# Designing a minibinder for a YlxR domain-containing protein

The target is a YlxR domain-containing protein from the Terrabacteria group.

Target sequence: MGIRTCVACRQEAGKGTLVRVVRDPSGRAAIDPGGHARGRGAYLHRDPSCIEIARKKKALERALKAVVSPEVWVQLGV

Starting binder: SMSAAERMAEIIIDAMIDSALEKRGLPPDEALKRRLRRYAASIRLFFRRVGLAGLRRNAEELRERMREFARVVDAALQ

Backbone model:
Amino acid sequence: MGIRTCVACRQEAGKGTLVRVVRDPSGRAAIDPGGHARGRGAYLHRDPSCIEIARKKKALERALKAVVSPEVWVQLGV
Amino acid sequence: SMSAAERMAEIIIDAMIDSALEKRGLPPDEALKRRLRRYAASIRLFFRRVGLAGLRRNAEELRERMREFARVVDAALQ
């Protein structure tokens, strides 16, 4: 397992415990469950604490230079 | 203390409110946001009933609850 850093809490974790989010061709954030989408990814714990931090600080928007719809935050929690 | 489902509901409620304000070019306004949160009972009850584990199985109802709240927020911002 590779090691990545959560954009919210800034802790290192195995990739299996983090969700990978990428920018799709339309410039929108999308969850990458297989981990194989091309491009730079941002990684985030599924924990509500990390999700809340990432949303409030616009961490995914900055990391990916992408638009993040409310639906993405829902999908991260599942 | 708040459950994970309840925390996720509040995250989604705030994400939808912030999106609606941004779309209208309105600045953050905590009194307005507190008022708008009062309309979110349907979303809160849904998350408590189904829990995080139930979200995928109930995705259509989740979308309906989100649309209902979006309509109420839009109406309140007219």
């Amino acid at each position: 397992m590779g090691i990545r850093t959560c954009v919210a809490c800034r802790q290192e974790a195995g990739k299996g415990t983090l969700v990978r989010v990428v920018r799709d061709p339309s410039g929108r954030a999308a969850i990458d469950p297989g981990g194989h989408a091309r491009g730079r990814g941002a990684y985030l714990h599924r924990d509500p604490s990390c999700i809340e931090i990432a949303r409030k600080k616009k961490a995914l928007e900055r990391a990916l230079k992408a638009v993040v719809s409310p639906e993405v935050w829902v999908q991260l929690g599942v | 203390s708040m459950s994970a489902a309840e925390r996720m509901a509040e995250i989604i409620i705030d994400a939808m409110i912030d999106s609606a304000l941004e779309k209208r070019g309105l600045p953050p306004d905590e009194a307005l946001k507190r008022r708008l949160r009062r309309y979110a009972a349907s979303i809160r009850l849904f998350f408590r009933r189904v829990g995080l584990a139930g979200l995928r199985r109930n995705a259509e109802e989740l979308r309906e609850r989100m649309r209902e709240f979006a309509r109420v927020v839009d109406a309140a911002l007219q």

All structures and binding effects described here come from computational prediction, not from measurement.

## Helix 3 and the middle of helix 1

The first trial makes R56L in the binder's helix 3, and predicted affinity falls sharply. Arg56 lies against the target's Val78 in the starting design, whereas the leucine variant cannot be placed reliably on the target. Leucine would seem a natural partner for valine, so this contact alone does not explain the loss.

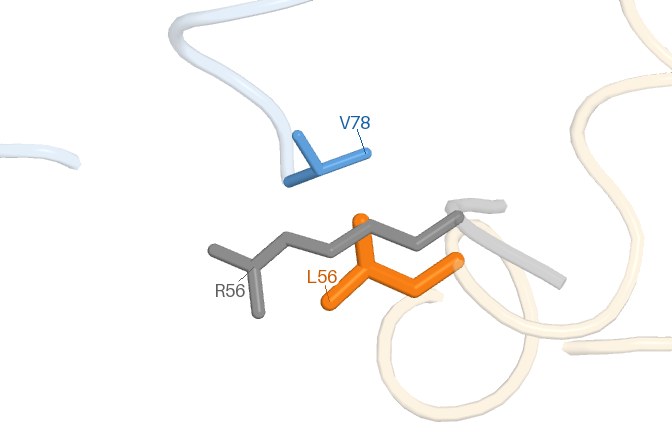
Close-up of R56L beside the target's Val78, with the old side chain in gray, the new one in orange and target residues in blue. Throughout, dashed lines are the polar contacts of just the one model drawn; a bond that most other predictions lack is treated as absent in the text.

A15M/R56I is predicted to be strongly deleterious. In the starting design, Ala15 of helix 1 touches the target's Arg55, and Arg56 touches its Val78. The variant yields no dependable complex, and the effects of the two changes cannot be separated.

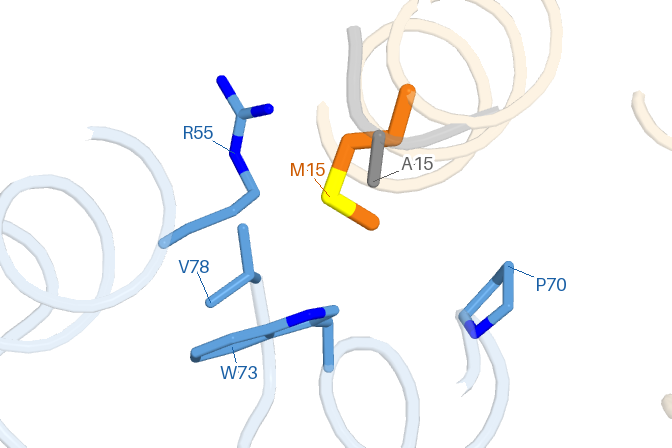
A15M, with the target's Arg55, Pro70, Trp73 and Val78.

With I12L in helix 1, predicted affinity rises, and this design becomes the current lead. Ile12 touches the target's Trp73 and Val74, while Leu12 sits against Pro70 and Val74. Nearby, the binder's Met8 and Phe47 gain contact with Val74, and Ala15 with Pro70, although Met8 leaves the target's Gly77 and Met66 leaves Val74. Moving the side-chain branch one carbon outward may let the helix settle better on this nonpolar patch.

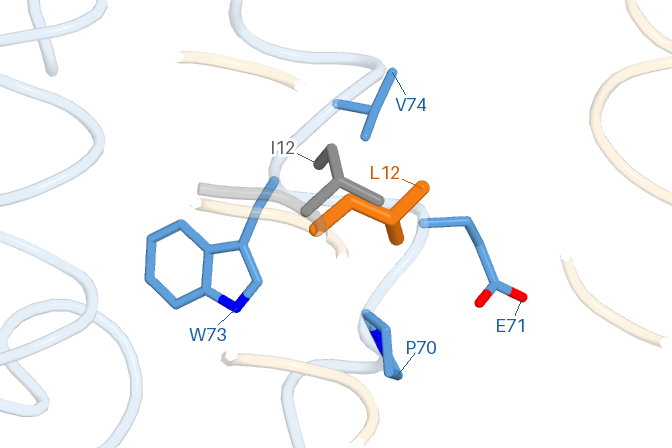
I12L, with the target's Pro70, Glu71, Trp73 and Val74.

The modelled interaction gets much weaker with A15D/F47W. In the current lead, Ala15 rests on the target's Pro70, and Phe47 of helix 2 on its Val74. No trustworthy binding arrangement emerges for the variant. A charge on a nonpolar surface or an oversized ring could each be responsible.

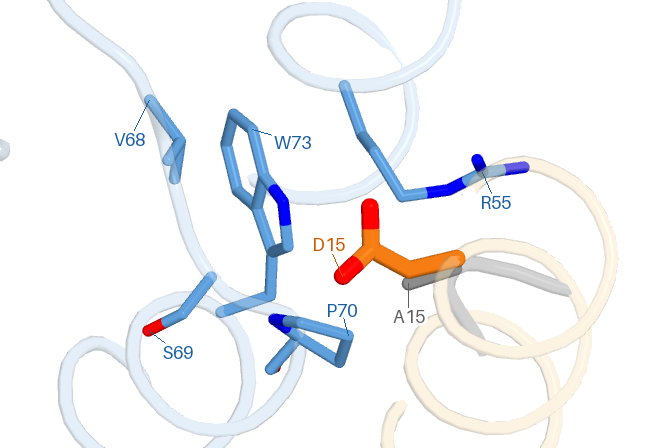
A15D laid onto the earlier design's pose, with the target's Arg55, Pro70 and Trp73 among the residues drawn.

A15I on its own causes a large fall in predicted affinity. Where alanine fits against the target's Pro70, isoleucine leaves the binder without a well-defined placement. The site probably has little spare room, which would also fit the methionine and aspartate variants.

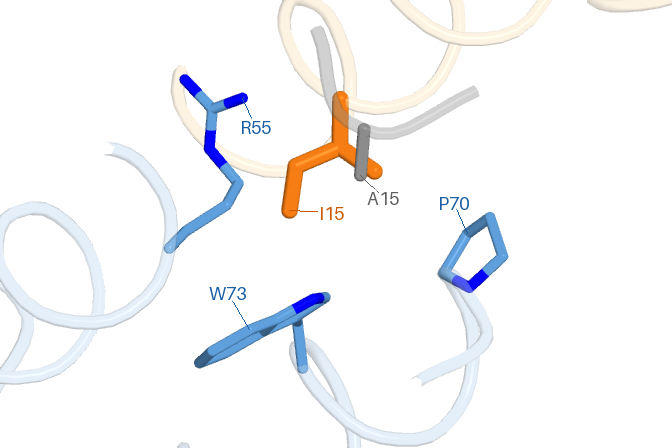
A15I, with the target's Arg55, Pro70 and Trp73.

## The nonpolar face of helix 1 and its charged edge

Predicted affinity drops steeply for M8V/S19T. The binder's Met8 spans the target's Pro48, Ile51 and Val74, but the shorter valine reaches only Val74. The neighbouring Arg7 also loses its packing against the target's Ser49 and its salt bridge to Glu52. Residue 19 merely grazes the target's Pro70 before and after, so lost reach at position 8 is the likelier cause, though it is not tested alone.

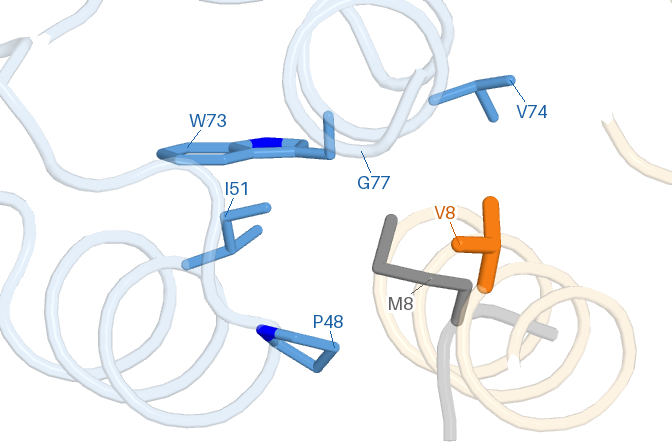
M8V, with the target's Pro48, Ile51, Trp73, Val74 and Gly77.

The next trial, D14Q/F47I, is predicted to be highly deleterious. In the current lead, Asp14 only brushes the target's Arg55, and Phe47 lies on its Val74. The variant's position on the target is uncertain. Removing a negative charge near arginine might matter, as might losing the aromatic ring.

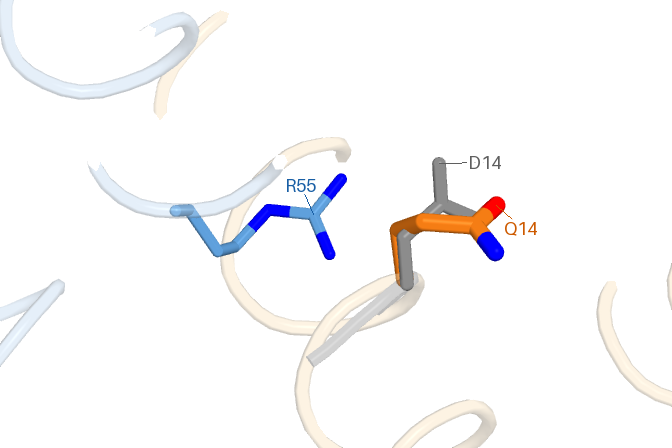
D14Q, with the target's Arg55.

L12I/M66F makes the modelled interaction far weaker. Restoring Ile12 trades the target's Pro70 for Trp73 again, while residue 66 in helix 4 switches from the target's Glu71 to Val74. The binder's Met8, Ala15 and Ser19 pick up contacts with Gly77, Trp73 and Pro70, respectively. However, Met8 loses Val74, Ile11 loses Ile51, and Arg7 no longer packs against Ser49. The result agrees with the earlier preference for Leu12, but Phe66 may contribute too.

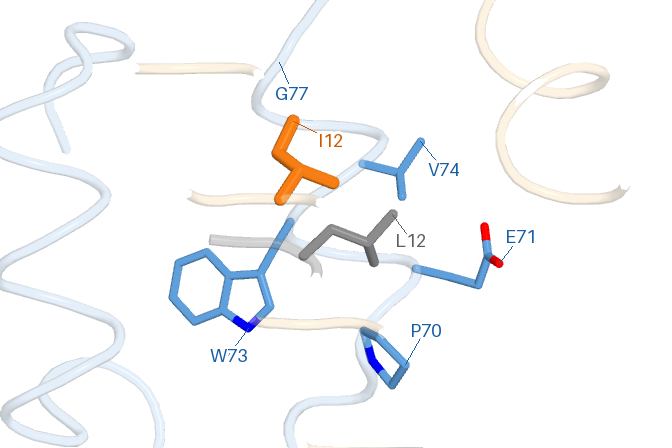
L12I, with the target's Pro70, Glu71, Trp73, Val74 and Gly77.

For R7N/R56I, predicted affinity falls a long way. The binder's Arg7 lies along the target's Pro48 and Ser49, hydrogen-bonds to Ser49 and forms a salt bridge with Glu52. Asparagine, short and uncharged, hardly reaches Pro48. Ile56 makes no lasting contact in place of the one with Val78, Met8 loses the target's Ile51, and Asp14 comes close to its similarly charged Glu52. Either change could account for the decline.

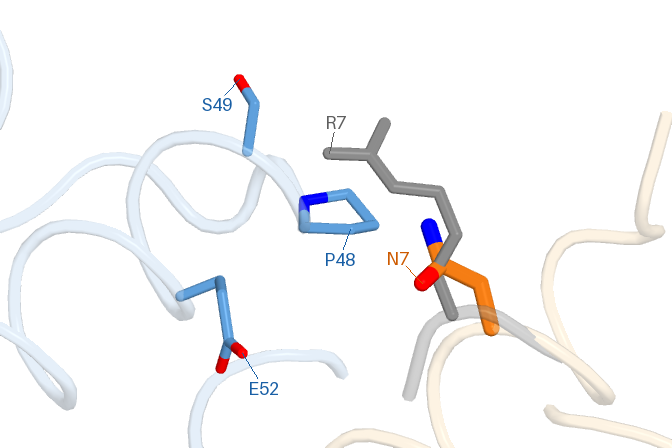
R7N, with the target's Pro48, Ser49 and Glu52.

M8W is predicted to be neutral, so the current lead keeps Met8. Tryptophan retains methionine's contacts with the target's Pro48, Ile51 and Val74 and adds Gly77. Meanwhile, the binder's Arg7 loses its interactions with Ser49 and Glu52, and Asp14 approaches Glu52. The extra packing may be offset by these polar costs.

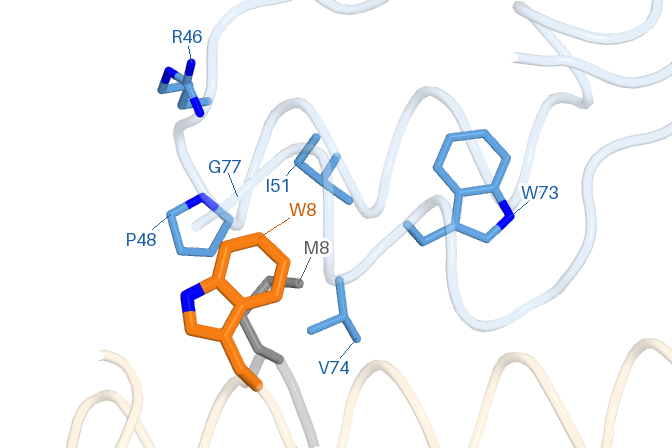
M8W, with the target's Arg46, Pro48, Ile51, Trp73, Val74 and Gly77.

With R7S/D18T, the modelled interaction weakens greatly. The current lead pairs Arg7 with the target's Glu52 and Asp18 with its Arg55, and the variant has no reliable bound structure. Short, neutral side chains cannot form these salt bridges, which suggests that charge pairing helps position helix 1, without showing which pair matters more.

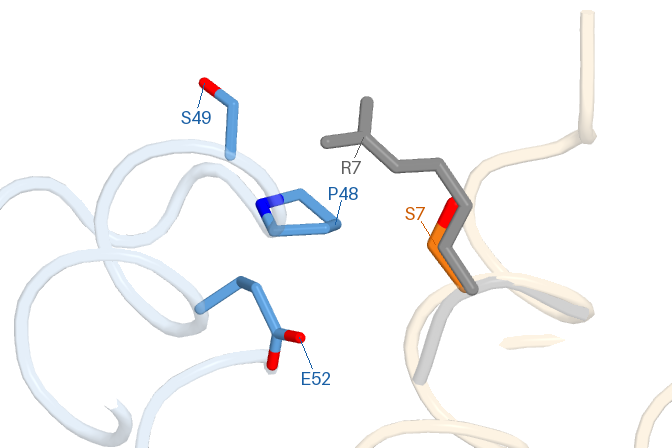
R7S, with the target's Pro48, Ser49 and Glu52.

## Helix 4 and the N-terminal half of helix 1

A59P/E64R is predicted to be strongly beneficial, and both changes join the current lead. These helix 4 positions have no steady contact with the target before or after, so direct interactions do not explain the gain. Proline near the start of a helix could stiffen the binder, and the charge reversal could alter its electrostatics, but neither change is tested separately.

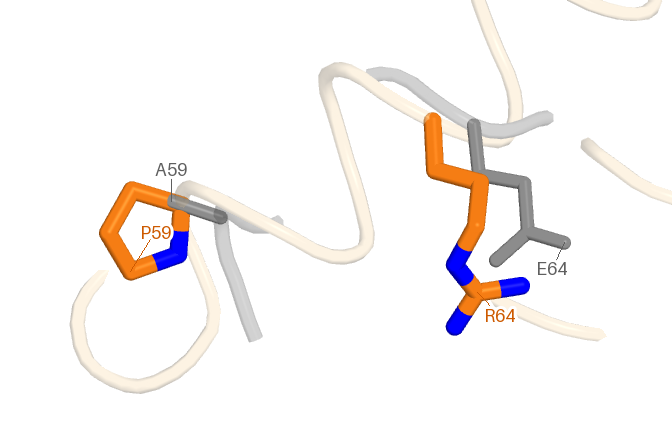
A59P/E64R, with no target residue close enough to be drawn.

L12M brings a large drop in predicted affinity. Leu12 touches both Pro70 and Val74 of the target, whereas methionine keeps only Val74. The binder's Met66 gains contact with Pro70, but Met8 loses Ile51 and Arg7 loses its hydrogen bond to Ser49. Since isoleucine also misses Pro70, leucine's shape seems to matter beyond its hydrophobicity.

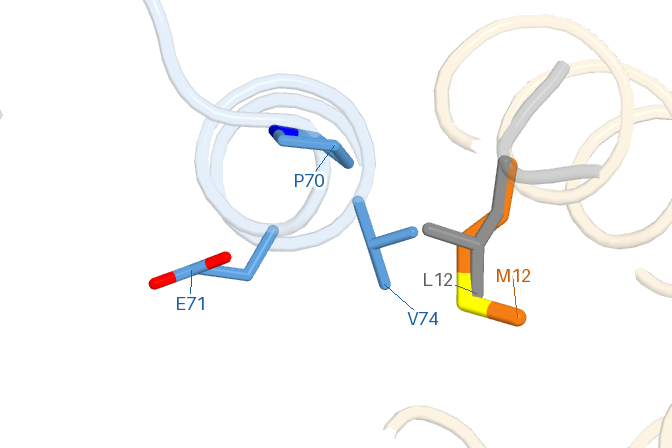
L12M, with the target's Pro70, Glu71 and Val74.

Predicted affinity rises with A4R, which is carried forward into the current lead. Ala4, early in helix 1, scarcely touches the target's Pro48. Arginine packs against that proline and hydrogen-bonds to the backbone of the target's Arg46 and Gly77. Its long side chain and hydrogen-donating tip appear well suited to reaching exposed carbonyl groups. Elsewhere, the binder's Arg63 gains a salt bridge to the target's Glu71, although Asp14 comes near the negative Glu52.

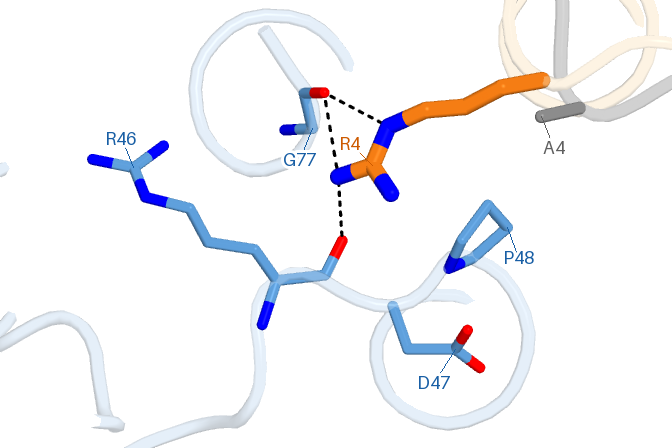
A4R, with the target's Arg46, Asp47, Pro48 and Gly77.

The modelled interaction gets weaker with R56I/L62R. Ile56 preserves arginine's contact with the target's Val78 in this variant. Leu62 in helix 4 only skims the target's Glu71, while Arg62 packs against it and forms a salt bridge. These contacts look favorable and do not explain the decline, though every variant that replaces Arg56 has fared worse than its parent.

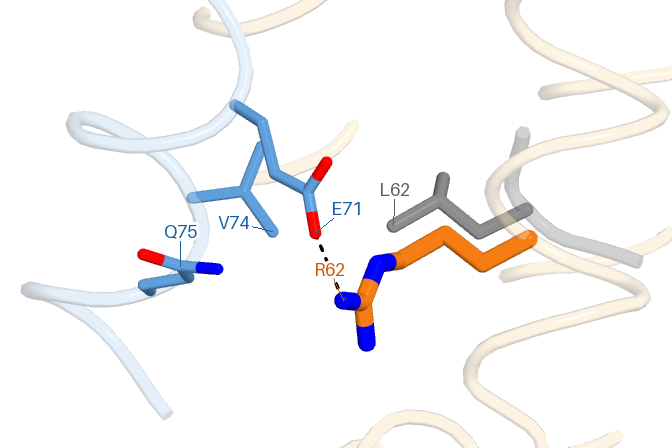
L62R, with the target's Glu71, Val74 and Gln75.

I11L is predicted to be strongly deleterious. The binder's Ile11 lies against the target's Pro48, Ile51 and Glu52. Leucine keeps Ile51 and Glu52 but exchanges Pro48 for Trp73, and the binder's Leu52 loses contact with the target's Val78. The same swap that helps at position 12 thus hurts here, perhaps because branching close to the backbone fits better beside Pro48.

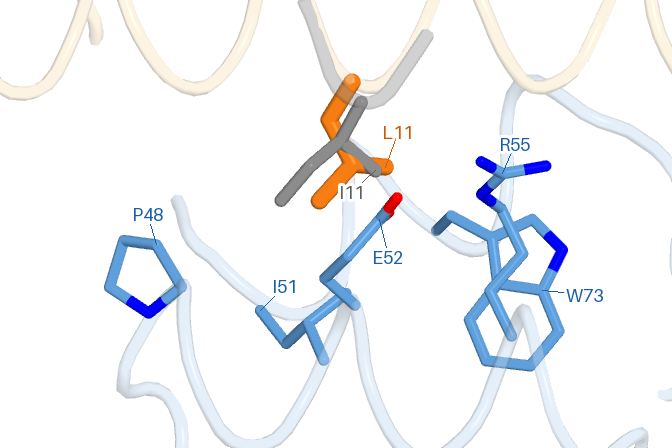
I11L, with the target's Pro48, Ile51, Glu52, Arg55 and Trp73.

## The interface as a whole

The best design carries A4R/I12L/A59P/E64R. Its complex is modelled with confidence, and its predicted affinity is far above that of the starting binder.

Final binder: SMSRAERMAEILIDAMIDSALEKRGLPPDEALKRRLRRYAASIRLFFRRVGLAGLRRNPEELRRRMREFARVVDAALQ

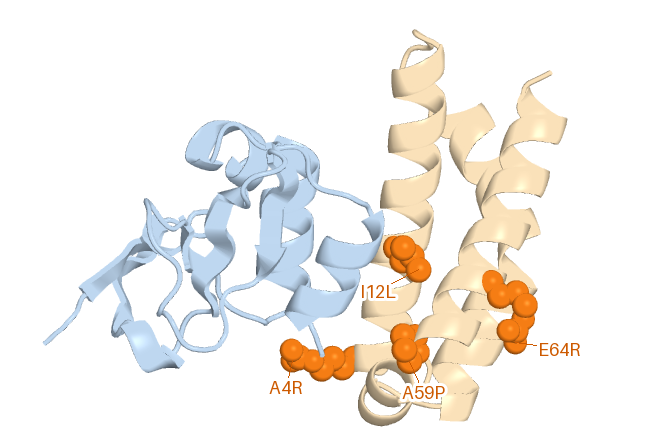
The whole final complex, with the target in pale blue, the binder in pale orange and the side chains that differ from the start as orange spheres.

The predictions favor a closely fitted nonpolar face on helix 1, covering the target's Pro48, Ile51, Pro70 and Val74. This means isoleucine at binder position 11, leucine at 12, a small alanine at 15, and a large hydrophobic residue at 8, where methionine and tryptophan do about equally well. The binder's Met16 and Phe47 extend this packing, while Leu52, Leu55 and Arg56 meet the target's Val78.

Around that core, the favored design uses long or charged side chains. Arg4 reaches the target's backbone, Arg7 hydrogen-bonds to its Ser49, and Asp18, Glu22 and Arg63 pair with its Arg55, Lys58 and Glu71, respectively. Of these binder positions, only 4 is tested by a single change. Pro59 and Arg64 are favored as a pair, despite lying outside the contact surface.

The predictions argue against enlarging Ala15, swapping Ile11 or Leu12 for the similar residues tried, and replacing Arg56 with a branched hydrophobic residue. Shortening Arg7 or Met8 and replacing Phe47 also look unfavorable, though only paired changes support this. An added contact or salt bridge does not by itself guarantee higher predicted affinity.